Shaping a nanobody against a bacterial anti-sigma factor antagonist

The starting design is a 116-residue nanobody that sits across a mostly helical face of its target, a bacterial anti-sigma factor antagonist. All structures and binding effects described here are computed predictions, and none has been measured.

Target sequence: MTVSPRRYANAVVLSVAGRLDQDTCDDFRLELMKHVEQTARDGGAIVLDLGGLEYVSSAGLRCFMLASRQAKSQHGRILVASLQPMVAEIFEISHFNLVFQVLPTVREALGATSSDALAAYEKA

Starting nanobody: QLQLVESGGGLVQAGGSMRLSCAASGSGEGSWSGWHRQAPGKQRELVAAIFDEFTIYDDSVKGRFTISRDNTKNTVYLQMNSLKVEDTAVYYCARIVLEPPYGLYWGQGTQVTVSS

In silico complex, binder last:
Amino acid sequence: MTVSPRRYANAVVLSVAGRLDQDTCDDFRLELMKHVEQTARDGGAIVLDLGGLEYVSSAGLRCFMLASRQAKSQHGRILVASLQPMVAEIFEISHFNLVFQVLPTVREALGATSSDALAAYEKA
Amino acid sequence: QLQLVESGGGLVQAGGSMRLSCAASGSGEGSWSGWHRQAPGKQRELVAAIFDEFTIYDDSVKGRFTISRDNTKNTVYLQMNSLKVEDTAVYYCARIVLEPPYGLYWGQGTQVTVSS
Repeated sequence: MTVSPRRYANAVVLSVAGRLDQDTCDDFRLELMKHVEQTARDGGAIVLDLGGLEYVSSAGLRCFMLASRQAKSQHGRILVASLQPMVAEIFEISHFNLVFQVLPTVREALGATSSDALAAYEKA
Repeated sequence: QLQLVESGGGLVQAGGSMRLSCAASGSGEGSWSGWHRQAPGKQRELVAAIFDEFTIYDDSVKGRFTISRDNTKNTVYLQMNSLKVEDTAVYYCARIVLEPPYGLYWGQGTQVTVSS
């Protein structure tokens, strides 16, 4: 399981690849929370690019929920993009779209954060 | 195989209260649990959900309904207060098992009728 950050203006795209399960969730949580804290200080947003996420367990979903709670308390934003079909079905059935703003692509998610972030993404 | 049994439905006057229960039998983990409802001629829609300490409510029921869970009884509750005629529907509990292979399970539903 890997996390790869990229910054576009005041937004950070975190690209997650692999499996998020009991074995990987603690390391993922620590990495994600660093970016949540930094982005809140910068007044920006996080886009979770889950296009490489093949599997998520209950422990993994709990990590997302904890990050959402922390971001909300710091007036930050977390958006979710590019869900694979199985993970998308879980999100849809569970209505996690009421917790996270979910968009089909990273481009659309960045556009929902700011025009500066979208412009930076399109130049890259 | 997980089985879900709802209870507690029935007839209640507007402004009244009712508590629905959803007991699970068989193997199941502390997963996502929720209540949906379906009014005549409408699609089934989420009412409330609980996942660990996190709760989600549809805007139409916020402040009136409360979802809770008793893990020792493997039971999820929906406390419904200040009931309105618009709350009339069949209420279904649902559970998602988030361990592979994941599964979506539904109860058979319980009728809630709110009369004026």

Numbering runs sequentially along each chain, with no antibody scheme applied. In CDR2, F51 and F54 lie along the target helix spanning S58 to R69, D52 and E53 pair with its arginines, and I56 reaches target L98 and V99. CDR3 covers target Y55, M86, I90 and I93. W32 of CDR1 hydrogen-bonds to the backbone of target S94, while framework residues H36 and L46 meet target H95. Each step mutates the incumbent, the best nanobody so far.

Step 1 combines W32L, F51L and F54W. W32 rests on target S94 and F96, F51 on target S58, L61 and R62, and F54 on target M65, L66 and R69. The modelled interaction gets weaker. No reliable pose emerges, so the three aromatic replacements cannot be told apart, though leucine cannot supply tryptophan's side-chain hydrogen bond.

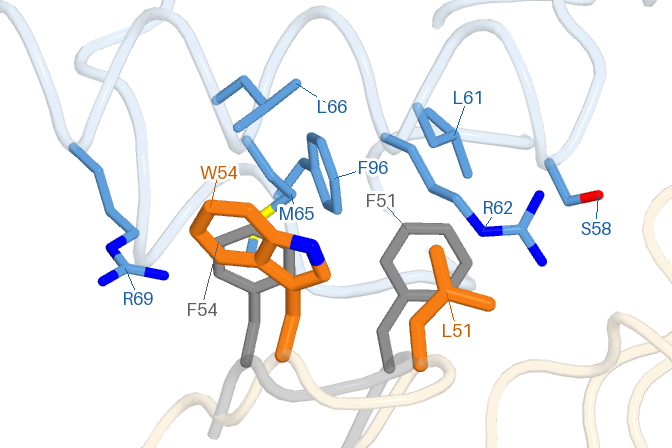
F54W and F51L near target L61, R62, M65 and R69, with old side chains gray, new ones orange and target residues blue. These views use one predicted model apiece and draw its polar contacts as dashes; the discussion ignores those that don't recur across predictions.

Step 2 makes F51V and E53Y, replacing the ring on target L61 and the glutamate that bridges target R62 and R69. The predicted effect is strongly negative. The nanobody's placement becomes uncertain; losing both a charge partner and some nonpolar surface is a plausible cause.

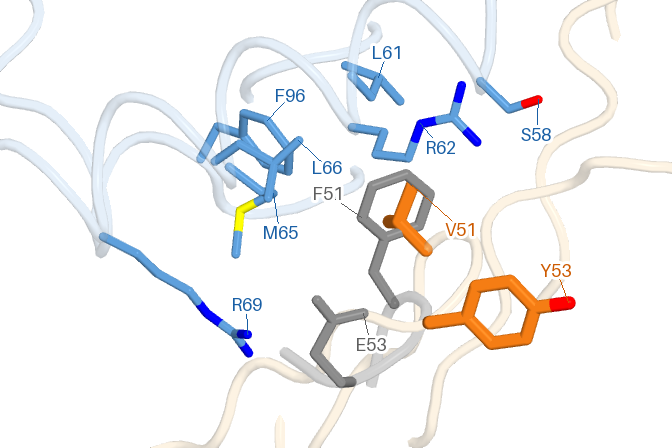
F51V and E53Y beside target S58, L61, R62 and R69.

Step 3 brings F54I, I96L and E99R. F54 spans target M65, L66 and R69, I96 touches target I93, and E99 hydrogen-bonds to target S58. Together they are predicted to weaken binding. I54 reaches only target M65, R99 merely grazes target Y55, and E53 loses its bridge to target R62. L96 touches target I93 and S94, so the cost probably lies with the other mutations.

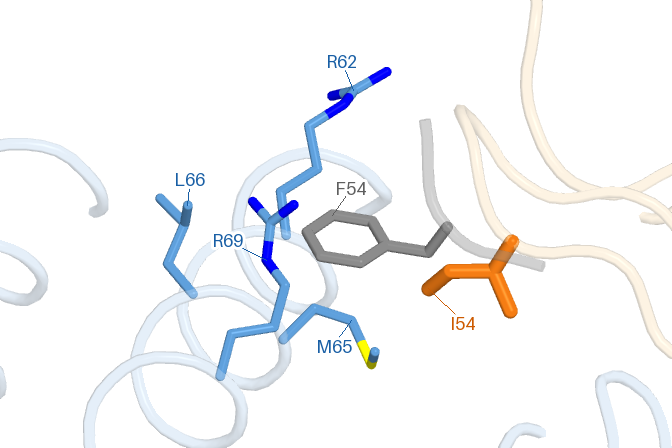
F54I against target R62, M65, L66 and R69.

Step 4 tries S31D, F54G and I96Y. S31 has no steady partner, F54 covers the patch around target M65, and I96 meets target I93. The modelled interaction gets much weaker, with no dependable pose. Glycine presumably leaves the patch bare, and tyrosine may be too bulky at position 96.

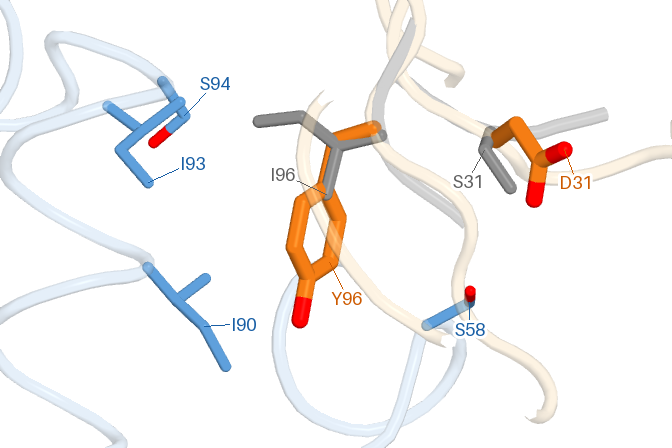
I96Y and S31D laid onto the earlier pose, with target S58, I90, I93 and S94.

Step 5 combines F51I, Y102P and G103R. F51 lies on target S58, L61 and R62, Y102 on target M86 and I90, and G103 has no steady contact. The set is predicted to strengthen binding greatly and becomes the incumbent. I51 now meets target M65 and F96, P102 adds target E89, and R103 brushes target I93. Binder L98 gains target S57 and I90. Better nonpolar fit may outweigh the polar links lost to target R69 and S58, but no single mutation can take the credit.

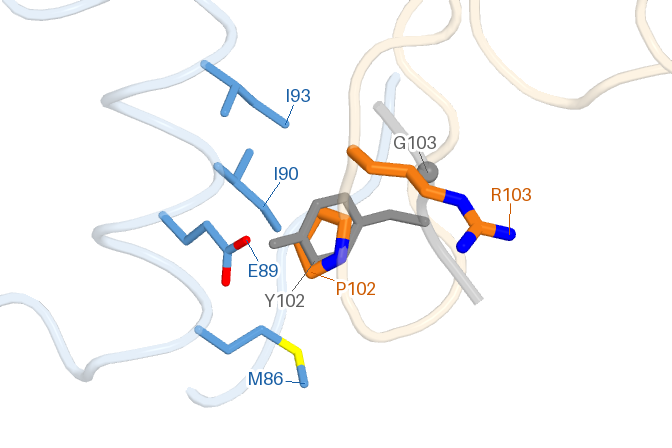
Y102P and G103R near target M86, E89, I90 and I93.

Step 6 makes E53G, I96V and P102Y. In the incumbent, E53 pairs with target R62, I96 touches target I93 and S94, and P102 lies on target M86, E89 and I90. The predicted effect is large and negative. G53 has no steady contact, V96 keeps only target I93, and Y102 trades target E89 for Y55. The missing salt bridge and reduced packing probably add up.

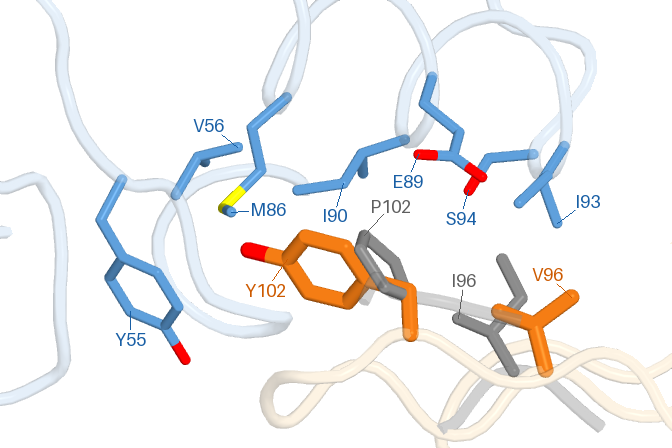
P102Y and I96V among target Y55, M86, E89, I90, I93 and S94.

Step 7 introduces I56V, L98P and R103D. I56 touches target M65, L98 and V99, the binder's own L98 lies on target S57, S58 and I90, and R103 grazes target I93. The modelled interaction becomes far weaker, and the pose shifts. V56 keeps only target L98, P98 exchanges its packing for a backbone hydrogen bond to target S57, and D103 has no steady partner. W32 also loses its bond to target S94. Trimming two hydrophobic side chains may let the nanobody slip.

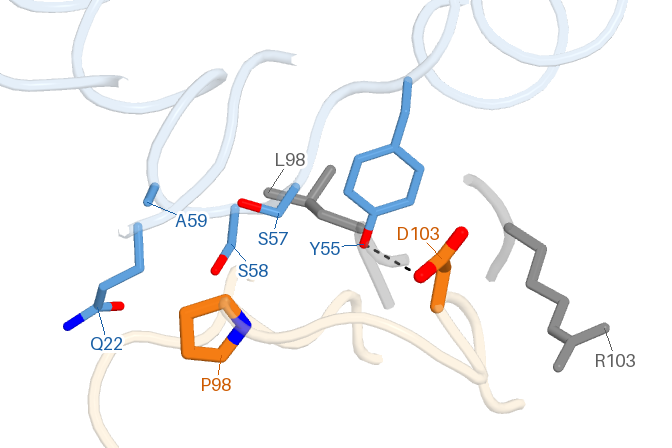
L98P and R103D near target Y55, S57 and S58, with the old binder laid onto the new pose.

Step 8 tries F54R, P100D and R103Y. F54 sits among target R62, M65, L66 and R69, P100 touches target M86, and R103 is just within reach of target I93. These mutations are predicted to weaken binding sharply. There is no trustworthy pose to inspect, but an arginine placed between two target arginines would likely be repelled.

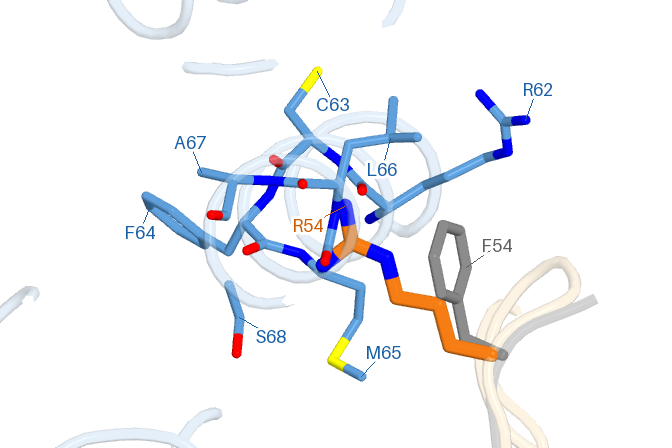
F54R laid onto the earlier pose, beside target R62, M65 and L66.

Step 9 pairs D52I with I96T. D52 forms a salt bridge with target R62, and I96 lies against target I93 and S94. The predicted effect is negative. I52 still touches the arginine but cannot balance its charge, while T96 keeps only target I93 and offers it a more polar surface. Either could account for the loss.

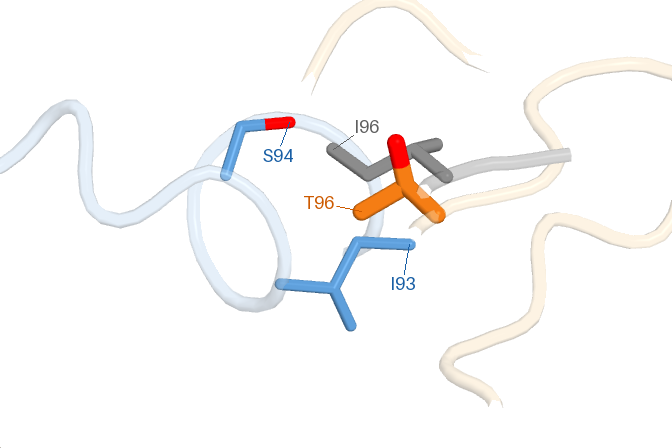
I96T next to target I93 and S94.

Step 10 makes S31T and F54E, where S31 skims target S58 and F54 lies across target R62, M65, L66 and R69. The modelled interaction gets much weaker. The new contacts do not explain this well: T31 hydrogen-bonds to target S58, and E54 bridges to target R69. A likely cost is stripping water from a carboxylate to hold it against target M65 and L66.

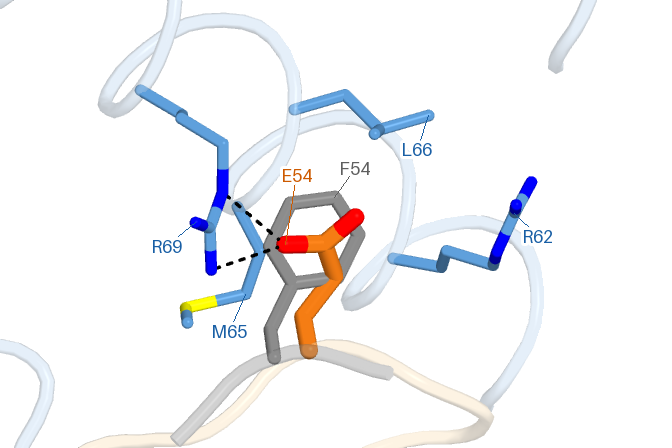
F54E among target R62, M65, L66 and R69.

Step 11 changes three neighbours with D52G, E53D and F54L. Both acids pair with target R62, and the ring covers the adjoining patch. The predicted effect is strongly negative. D53 keeps its bridge, but G52 loses contact and L54 no longer reaches target R69. Farther off, I56 leaves target L98 and V99 and W32 loses its hydrogen bond, suggesting that this turn helps seat the wider interface.

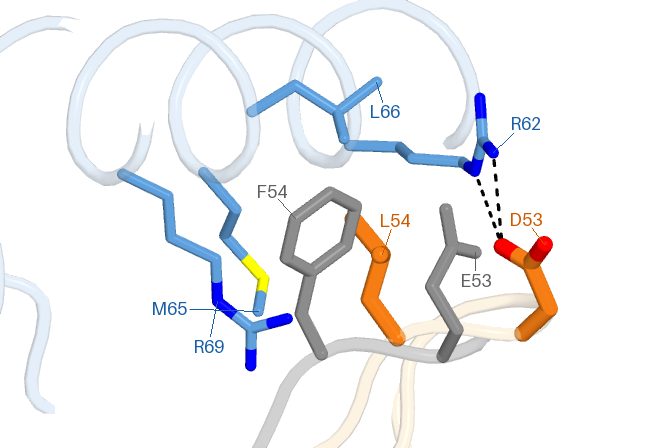
F54L and E53D alongside target R62, M65, L66 and R69.

Step 12 combines E29P, Y57F and P102W. E29 grazes target S58, Y57 has no steady partner, and P102 rests on target M86, E89 and I90. The modelled interaction gets stronger, and all three are carried forward. W102 hydrogen-bonds to target E89 and lies against target I90 and I93, whereas P29 has no steady contact and F57 only brushes target L98. An indole suits a nonpolar patch edged by an acid, although its contribution is not isolated here.

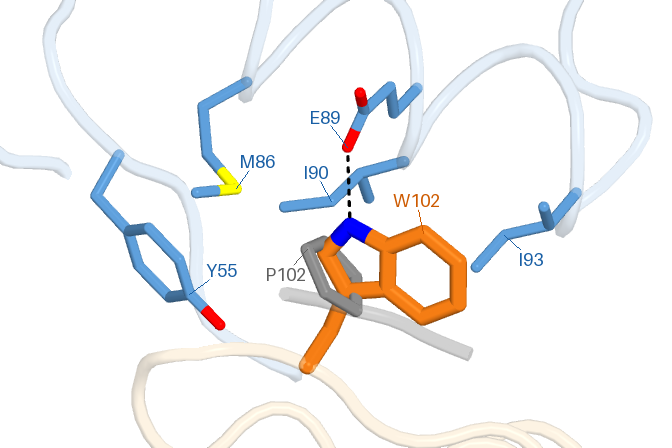
P102W with target Y55, M86, E89, I90 and I93.

Step 13 introduces W32Y, E53D and L98Q. W32 bonds to target S94, and E53 pairs with target R62. Binder L98 nestles among target S57, S58, L61 and I90, with a backbone hydrogen bond to target Y55. The combination is predicted to weaken binding greatly, and no pose is convincing. Glutamine may be too polar for the leucine's site, and tyrosine may not reproduce the indole's bonding geometry.

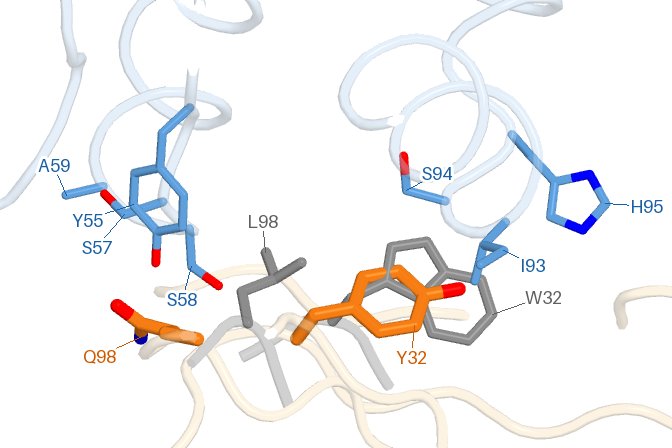
L98Q and W32Y near target Y55, S57, S58 and S94.

Step 14 makes D52E, F54N and L98I. D52 pairs with target R62, F54 covers target M65 and L66, and binder L98 reaches target L61 and I90. The modelled interaction is far weaker, and the placement too uncertain to read. Asparagine is a poor substitute for a nonpolar ring, though the longer acid and the altered branching could also matter.

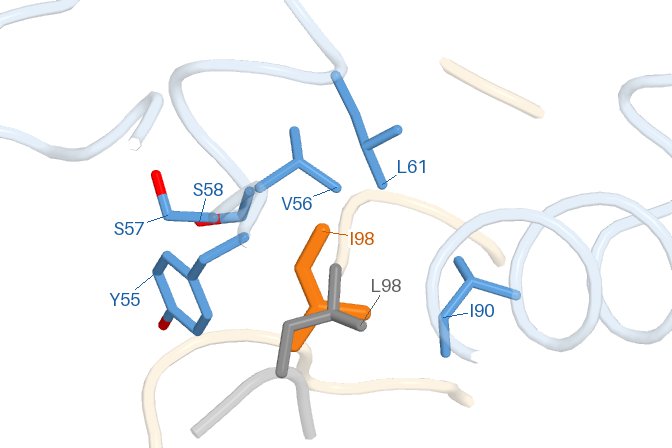
L98I among target Y55, S57, S58, L61 and I90.

Step 15 pairs S33M with I96L. S33 makes no steady target contact, and I96 touches target I93 and S94. The predicted effect is positive, giving a new incumbent. L96 keeps the same partners and M33 still has none. I56 gains target H95, while H36 loses its bond there and E53 and F54 let go of target R62. These contacts leave the gain unexplained; subtler fit or packing within the nanobody may be responsible.

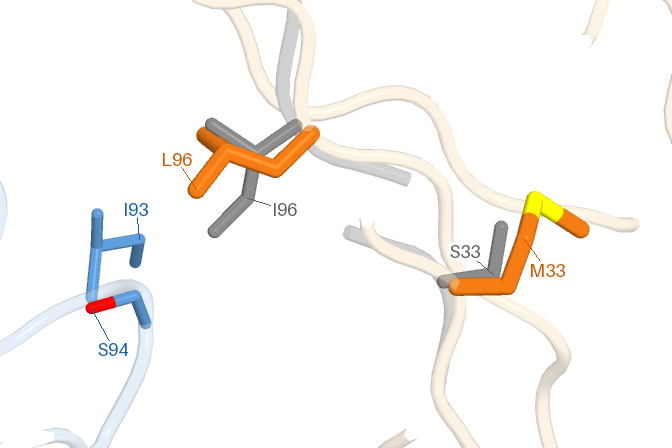
I96L and S33M, with target I93 and S94.

Step 16 tries G30A, W32L and E99P. G30 and E99 lightly touch target S58 and Y55 respectively, and W32 bonds to the backbone of target S94. The modelled interaction gets much weaker. L32 still touches that serine but cannot make the bond, I51 loses target F96, and P99 stays peripheral. New hydrogen bonds from A30 to target S58 and H36 to target H95 apparently fail to compensate for the missing tryptophan.

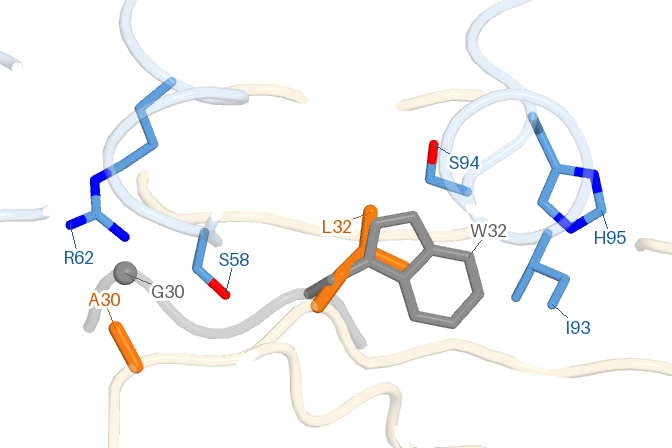
W32L and G30A near target S58, R62, S94 and H95.

Step 17 combines G30Q and W102I. G30 skims target S58, while W102 hydrogen-bonds to target Y55 and E89 and covers target I90 and I93. Predicted binding is essentially unchanged, so the incumbent stays. I102 keeps only target I90, but Q30 gains a hydrogen bond to target R62. The two may offset each other, or both may matter little.

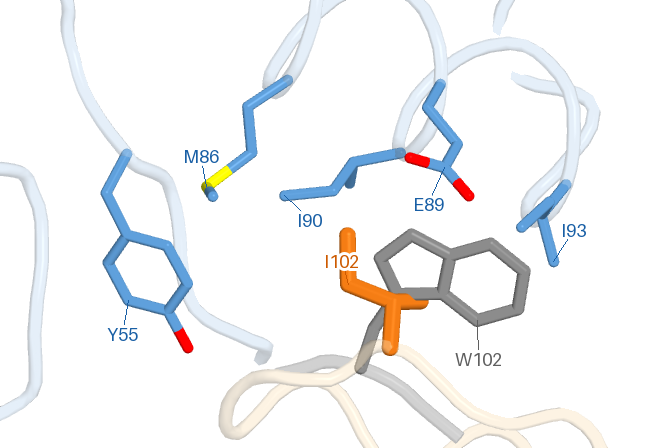
W102I beside target Y55, M86, E89, I90 and I93.

The best design overall is the one from step 15, carrying E29P, S33M, F51I, Y57F, I96L, Y102W and G103R relative to the start. Its interface is modelled with confidence, and its predicted binding is much stronger than the starting design's.

Final sequence: QLQLVESGGGLVQAGGSMRLSCAASGSGPGSWMGWHRQAPGKQRELVAAIIDEFTIFDDSVKGRFTISRDNTKNTVYLQMNSLKVEDTAVYYCARLVLEPPWRLYWGQGTQVTVSS

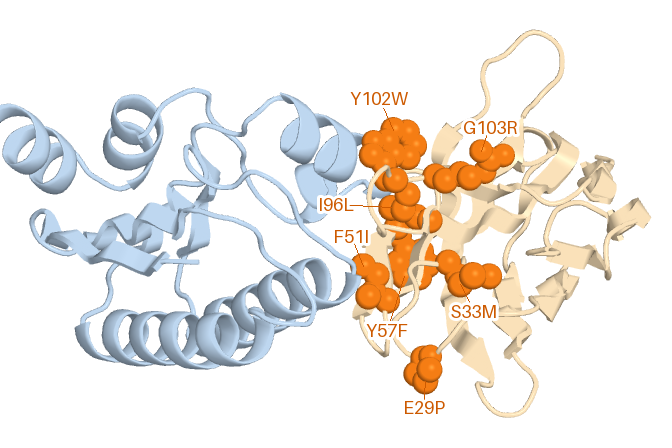
The whole final complex, with the target pale blue, the binder pale orange and side chains that differ from the start as orange spheres.

The predictions favor a binder that covers this target's hydrophobic patches and places polar partners at their edges. In CDR2, that means phenylalanine at 54 over target M65 and L66, acids at 52 and 53 facing target R62 and R69, and isoleucines at 51 and 56 around target F96. In CDR1, they favor tryptophan at 32, bonded to the backbone of target S94. In CDR3, they favor leucine at 98 against target L61 and I90, and leucine or isoleucine at 96 against target I93. Position 102 is more tolerant: tryptophan reaches both target E89 and the neighbouring isoleucines, but proline and isoleucine also appear in well-ranked designs.

The predictions argue against replacing binder F54, W32 or L98, removing the CDR2 acids, or putting a smaller or polar residue at 96. Every variant with such a change fares worse, although each carries other mutations too. An added salt bridge or hydrogen bond is not expected to help much if it costs a well-fitted aromatic side chain.